The target is Immunity protein 49 from Actinomycetes, or possibly one domain of it: MTDGSGTGGCECGATPGPLGECVDYYHAILAEEQADPEMYRWHTVVVCAYLLQHPARAYDKYLDGQFRLLQLYLDKGLDALLRVAAHQVARNRHGSRPGYDMAPLAEYAPLPRGGSPGPFRAGFCGLPFRDGSIVPDGYPAYGRRMESIAEATVESWRTLTA

The starting design is a 74-residue minibinder: MSEVVKVKRIGGKRLVVVNSSADEETIRRKLDEALRKNFPKLSDEERQRIVDLAGYFQRTYKPYKPGEFVFAVN

The predicted pose of the binder on its target:
Amino acid sequence: MTDGSGTGGCECGATPGPLGECVDYYHAILAEEQADPEMYRWHTVVVCAYLLQHPARAYDKYLDGQFRLLQLYLDKGLDALLRVAAHQVARNRHGSRPGYDMAPLAEYAPLPRGGSPGPFRAGFCGLPFRDGSIVPDGYPAYGRRMESIAEATVESWRTLTA
Amino acid sequence: MSEVVKVKRIGGKRLVVVNSSADEETIRRKLDEALRKNFPKLSDEERQRIVDLAGYFQRTYKPYKPGEFVFAVN
């Protein structure tokens, strides 16, 4: 019965945090990781999870690849994801290839269609912010939070398939 | 928002958000304008480095991860 204290406007179901809405947390992450190579290792997880939690802000044609990338991350870990991400960038350097190369992603289930995936049990507004940083307690904790967000994202989308 | 570049304050920092849907020439020009207007104390070298980095991101990542590039400018 009782909805959360949020505006009721965010499609992911989040209540705004101290930094503001989900997009403000997302922008804070993107800015901080530009100067932090270790933090940047989770960049693909961040982008995929954010867009999958906010599909109205996403280019629809990329969500399937992003969903499969999160499944690969949860299945095989960050190092495997980084290798696949590097493959996608290298593939593009000689010409335009719209969308993701599906060969390394083919074993993962496609994005379900025909419904709204939210709300998500873990999202960006739950991230800590202290001392000017979205990573105030180190990279292992950040990694665990990104894994929790990725799990919540994939779980909710999978529910659409029943 | 249709704006190519906007400046917002988050967590005590001013962030520059660049919309990657625009082409590289437009991004470079609008970002240069925004940095000159909002961060007049940046050296020409620092400003050009940020502009060049945004151009590199647009060429490298837009086909795979369209969206936004975000910079903290100190």

The site is mostly helical. The binder's strands lie against target Asp24, His27, Leu30 and Ala31, while its second helix and the following loop reach target Gln34, Tyr59, Tyr62, Val89 and Asn92. All structures and outcomes here are computed predictions, untested by experiment. Each round is compared with the reference, the best design so far.

What does Phe57Ala/Val70Leu do to the starting design? Binder Phe57 rests on target Gln34, and binder Val70 on target His27, Leu30 and Ala31. The pair comes out far behind in the prediction. The variant cannot be placed reliably, so contacts cannot show which mutation is responsible.

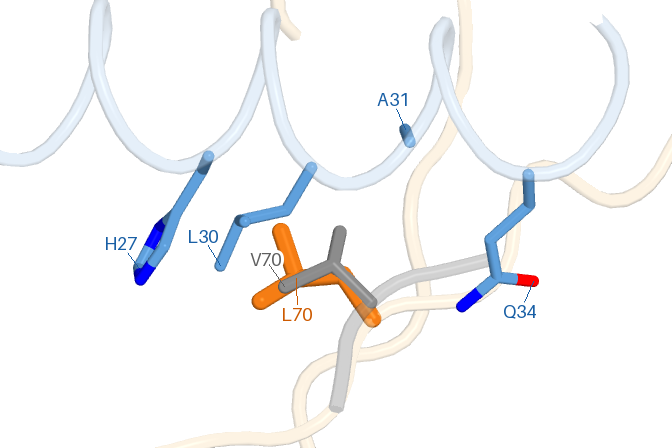
Val70Leu is shown with the old side chain gray, the new one orange, and target His27, Leu30, Ala31 and Gln34 blue. In every panel, a dashed line is a polar contact in that particular model; the text goes by what most predictions agree on, which may be fewer bonds.

What about Val70Ile alone, against the same three target residues? It underperforms in silico. Isoleucine keeps those contacts and adds a backbone hydrogen bond to target Gln34, so the cause is unclear, though the spot may suit valine's smaller size.

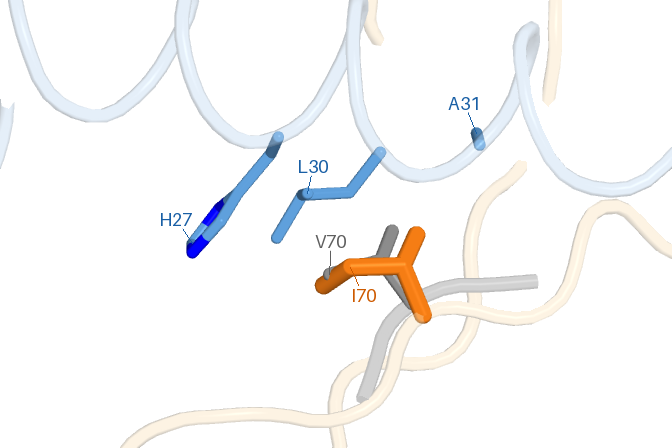
Val70Ile is shown beside target His27, Leu30 and Ala31.

How does Ile10Val/Phe57Leu fare? Ile10, on the binder's first strand, meets target Leu19 and Asp24, while Phe57, on its second helix, meets target Gln34. The pair comes out ahead in the prediction and becomes the reference. Valine keeps both partners, and leucine only grazes Gln34. Smaller side chains may fit more easily, but neither mutation is isolated.

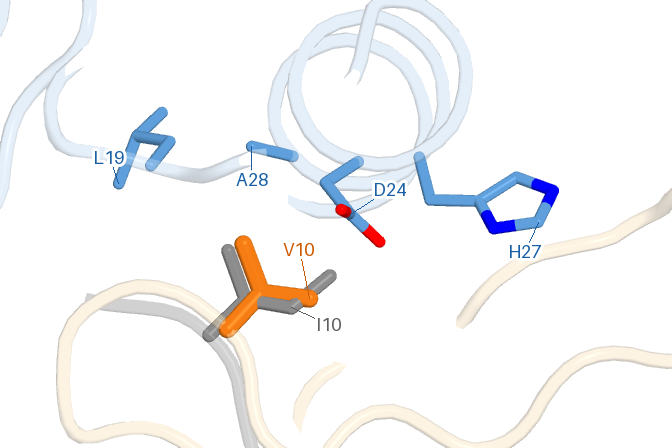
Ile10Val appears with target Leu19, Asp24, His27 and Ala28.

What follows from Val17Ala/Phe71Leu? In the binder's strands, Val17 leans on target His27 and Phe71 skims target Ala31 and Gln34. The predicted effect is strongly negative. Alanine hardly reaches His27, and binder Glu68 also stops packing there, suggesting that this histidine needs close cover, although Phe71Leu may contribute.

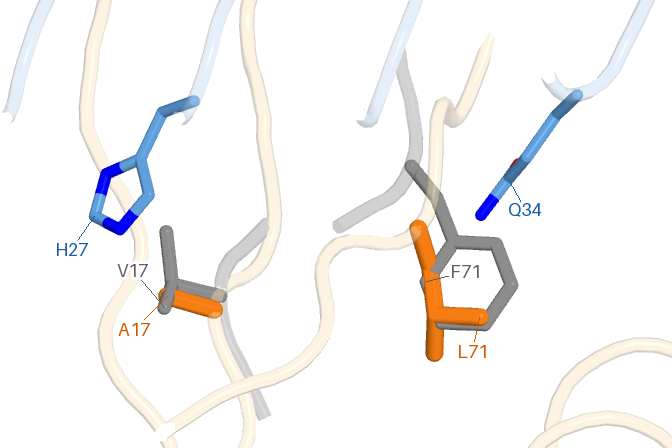
Val17Ala/Phe71Leu is drawn with target His27 and Gln34.

What happens with Leu53Arg/Tyr61Glu in the second helix? Binder Leu53 has no steady partner, and binder Tyr61 lies against target Val89. The pair is predicted to boost binding and is carried forward. Arginine hydrogen-bonds to target Gln34, and glutamate to target Tyr40 and His43, while binder Thr60 now covers Val89. Long polar side chains probably suit these amide, hydroxyl and imidazole groups.

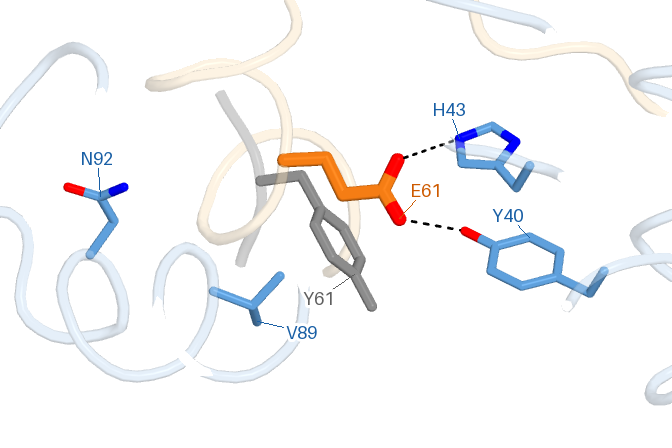
Tyr61Glu appears among target Tyr40, His43, Val89 and Asn92.

And Arg53Leu, which restores leucine where arginine bonds to target Gln34? This is expected to hurt. Leucine cannot make that hydrogen bond, and binder Glu61 loses its bond to target His43. Arginine therefore seems to contribute in its own right, perhaps by positioning the helix.

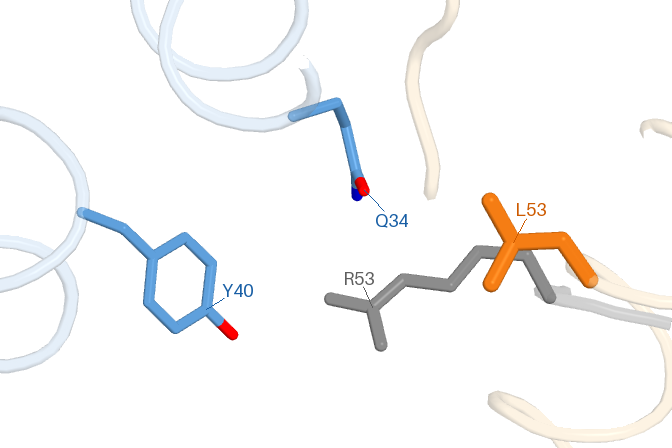
Arg53Leu is shown near target Gln34 and Tyr40.

How does Arg53Phe/Lys65Thr compare? Binder Arg53 bonds to target Gln34, while Lys65, in the binder's loop, bonds to target Thr44 and contacts target Val47. The variant underperforms in silico. Phenylalanine only brushes Gln34, and threonine has just a faint contact with target Tyr100. The losses at either position could explain the result.

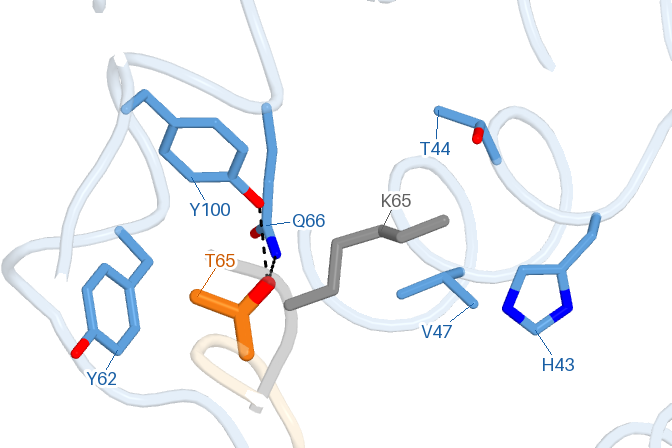
Lys65Thr is drawn with target residues including Thr44, Val47 and Tyr100.

What comes of Glu61Tyr/Pro63Gly? Binder Glu61 bonds to target Tyr40 and His43. Binder Pro63 sits on target Asn92, its backbone bonding to target Tyr62 and Gly99. The prediction is about level, and the reference stays. Tyrosine keeps the Tyr40 bond and regains target Val89, while glycine's backbone bonds to Asn92 and Gly99, so gains may offset losses.

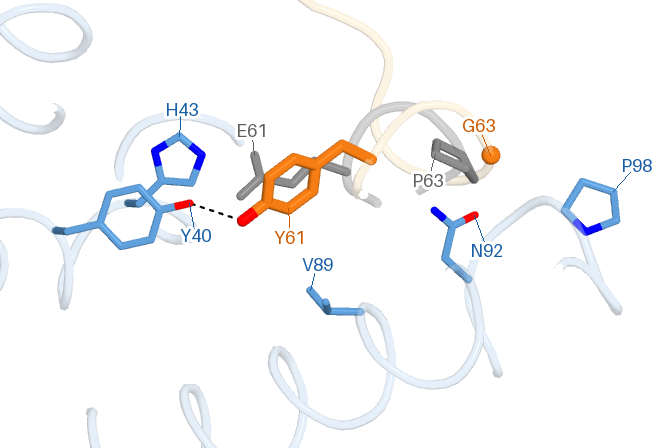
Glu61Tyr/Pro63Gly appears with target Tyr40, His43, Val89 and Asn92.

What does Leu57Glu do where leucine lightly touches target Gln34 and Tyr40? It is predicted to diminish binding. Glutamate gains a hydrogen bond to Gln34, but the bonds from binder Glu61 to target His43 and binder Lys65 to target Thr44 disappear. A second negative charge one helical turn from Glu61 may unsettle its neighbours.

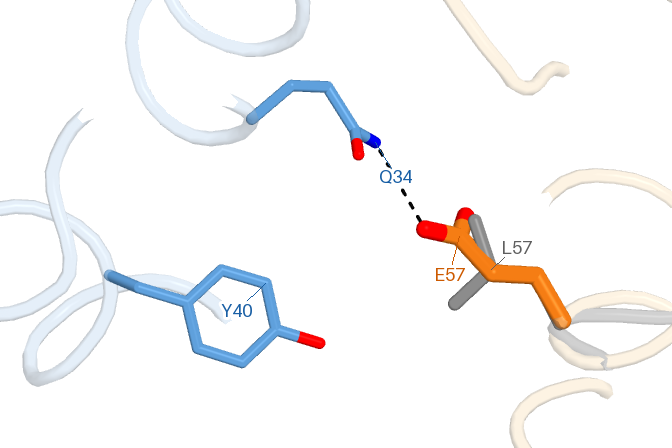
Leu57Glu is shown beside target Gln34 and Tyr40.

Where does Arg53Thr/Tyr64His land? Binder Arg53 bonds to target Gln34, and binder Tyr64 lies against target Gln88, Val89 and Tyr100. The pair comes out behind in the prediction. Both replacements make only glancing contacts, plausibly because they are too short, though their effects cannot be separated.

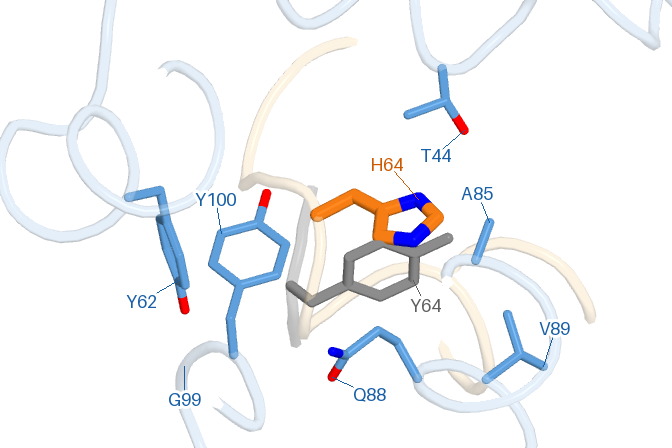
Tyr64His appears among target residues including Tyr62, Gln88, Val89 and Tyr100.

What about Arg53Glu/Leu57Met? Both binder positions face target Gln34, arginine bonding to it and leucine grazing it. The predicted effect is negative. Neither new side chain engages Gln34 firmly, and binder Glu61 loses its bonds to target Tyr40 and His43. The charge reversal may disturb this polar network, but methionine could share the blame.

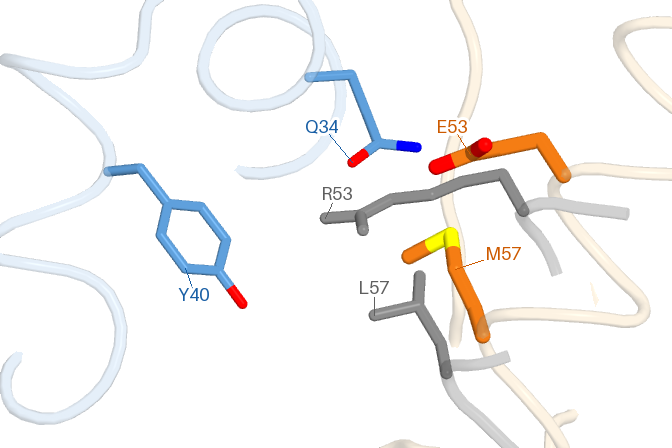
Arg53Glu/Leu57Met is drawn with target Gln34 and Tyr40.

What does Lys65Leu do where lysine bonds to target Thr44 and touches target Val47? It outperforms the reference in silico and replaces it. Leucine nestles against target Thr44, Val47 and Gln66. Binder Arg53 adds a bond to target Tyr40, and the backbone of binder Tyr64 adds one to Gln66. This partly nonpolar patch probably accommodates a hydrocarbon more readily than a charge.

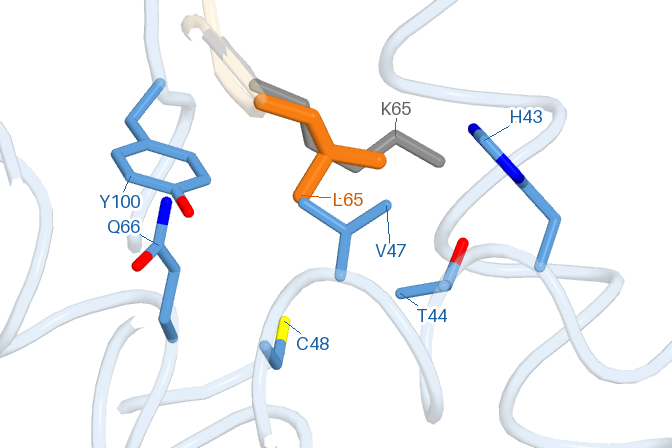
Lys65Leu is shown with target residues including Thr44, Val47, Cys48 and Gln66.

How does Arg53Gln/Tyr64Phe fare? Binder Arg53 now bonds to target Gln34 and Tyr40, and binder Tyr64 rests on target Leu69 and Gln88. Predicted binding is essentially unchanged, so the pair is not kept. Glutamine preserves the Gln34 bond, and phenylalanine contacts target Ala85, Gln88, Val89 and Tyr100. A hydrogen bond at 53 and a six-membered ring at 64 may be sufficient.

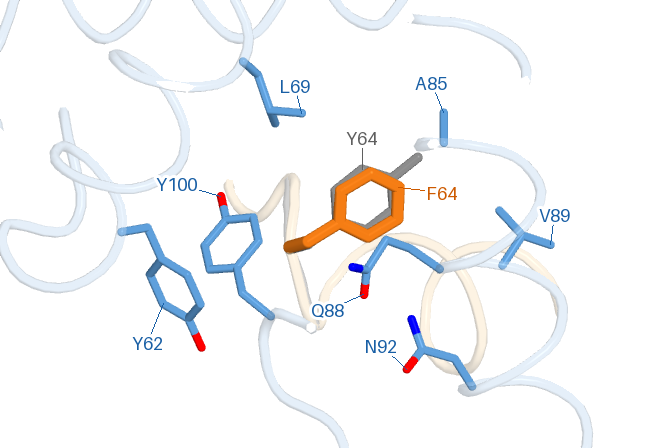
Tyr64Phe appears with target residues including Leu69, Ala85, Gln88 and Tyr100.

And Val10Asn, where valine meets target Leu19 and Asp24? The prediction scarcely moves, and valine stays. Asparagine gives up Leu19 but remains against Asp24 and hydrogen-bonds to its backbone, apparently an even trade.

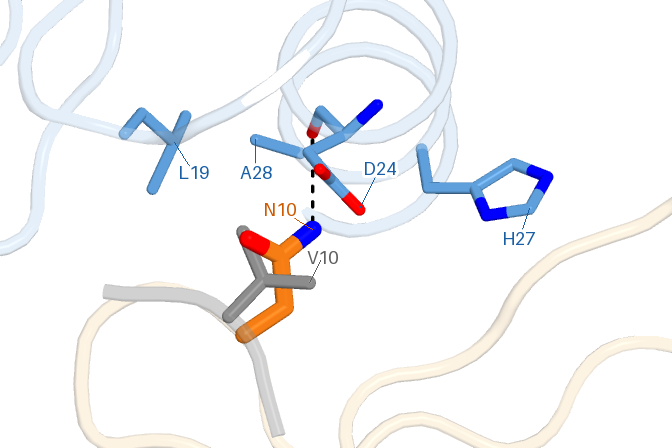
Val10Asn is drawn with target Leu19, Asp24, His27 and Ala28.

What follows from Pro66Phe? This proline in the binder's loop lies against target Tyr59 and Tyr62. The mutation is expected to hurt greatly. No dependable bound arrangement emerges, so it is only an inference that the ring is too bulky here.

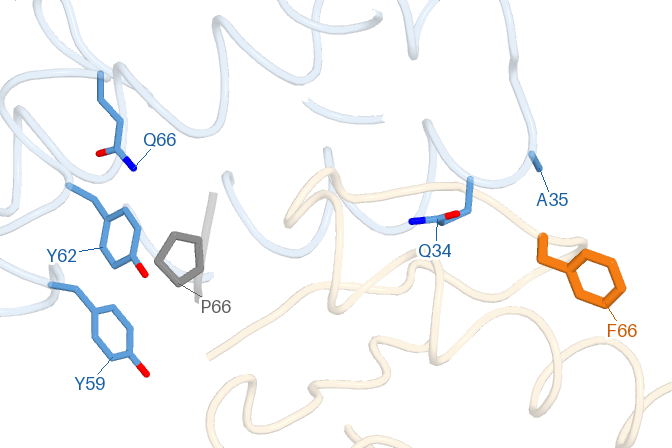
Pro66Phe is laid onto the reference's pose, with target residues including Tyr59, Tyr62 and Gln66.

What does Pro66Ser do against the same two target tyrosines? It finishes about even in silico, and proline is retained. Serine touches both, although hydrogen bonds from binder Lys13 and Tyr64 lapse. Compact size may matter more here than proline's rigidity.

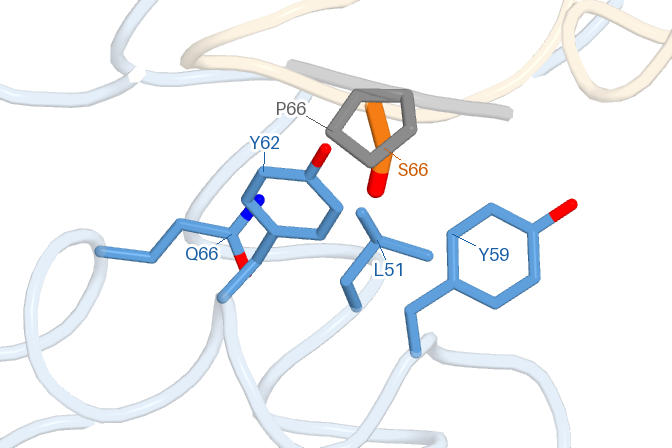
Pro66Ser appears beside target Leu51, Tyr59, Tyr62 and Gln66.

How does Ser21Asn/Tyr64Arg compare? Binder Ser21, in a loop, skims target Tyr59. Binder Tyr64 contacts target Leu69 and Gln88 and bonds through its backbone to target Gln66. The pair is predicted to diminish binding. Asparagine bonds to Tyr59, and arginine lies along target Ala85, Gln88 and Tyr100. However, the binder's helix loses bonds to target Tyr40 and His43, which may outweigh those gains.

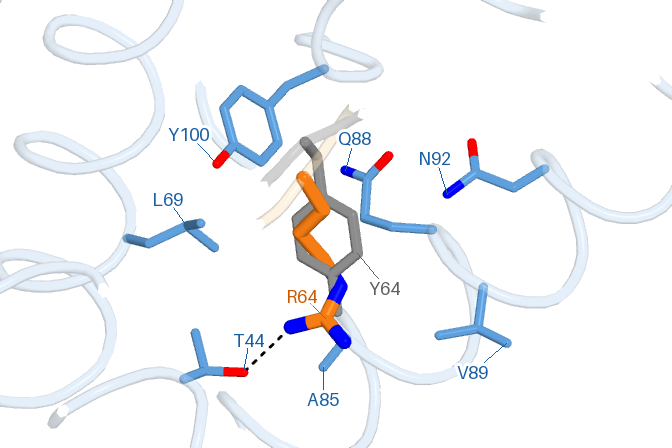
Tyr64Arg is shown with target residues including Leu69, Ala85, Gln88 and Tyr100.

What comes of Pro66Ile/Ala72Leu? Binder Pro66 meets target Tyr59 and Tyr62, and Ala72, on the binder's third strand, just reaches target Ala31. The variant falls far behind in the prediction. Isoleucine leaves both tyrosines and merely brushes target Val47, while leucine's contact with Ala31 stays faint. Extra bulk may displace the loop, though Ala72Leu is not tested alone.

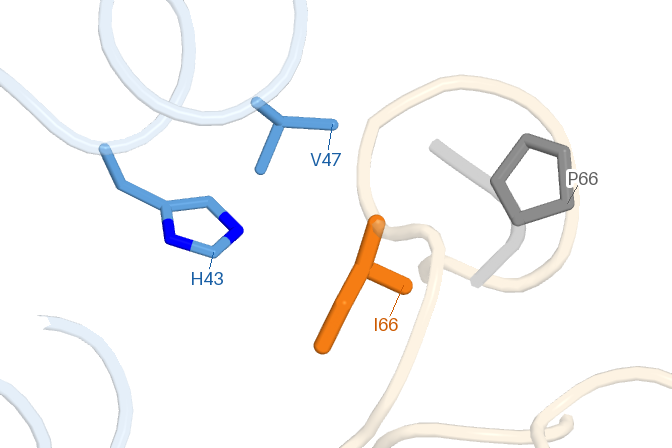
Pro66Ile is drawn near target His43 and Val47, with the old binder laid onto the new pose.

The best design overall carries Ile10Val/Leu53Arg/Phe57Leu/Tyr61Glu/Lys65Leu and far outperforms the start in silico, with a confidently predicted interface: MSEVVKVKRVGGKRLVVVNSSADEETIRRKLDEALRKNFPKLSDEERQRIVDRAGYLQRTEKPYLPGEFVFAVN

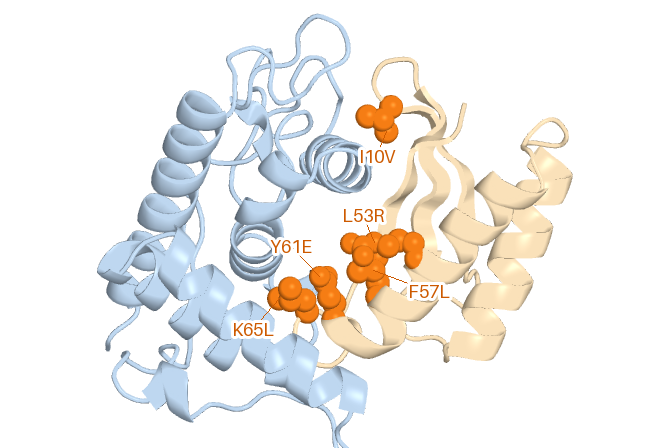
The whole complex shows the target in pale blue and the binder in pale orange, with side chains that differ from the start as orange spheres.

What does this target want from a binder? Around target His27, Leu30 and Ala31, the predictions favor a closely fitted nonpolar surface from binder Leu15, Val17 and Val70. Binder Lys8 and Glu68 hydrogen-bond to that histidine, and Lys8 forms a salt bridge with target Asp24. Toward target Gln34, Tyr40 and His43, they favor long hydrogen-bonding side chains such as binder Arg53 and Glu61. In the binder's loop, they favor tyrosine or phenylalanine at 64, leucine at 65 against target Val47, and compact proline or serine at 66 against target Tyr59 and Tyr62. Binder position 10 accepts valine or asparagine.

The predictions argue against enlarging binder Val70, or placing leucine at 53, glutamate at 57 or a bulky residue at 66. Shrinking binder Val17 is also suspect, though tested only in a pair. An added hydrogen bond is not enough to expect tighter binding, especially when neighbouring contacts are lost with it.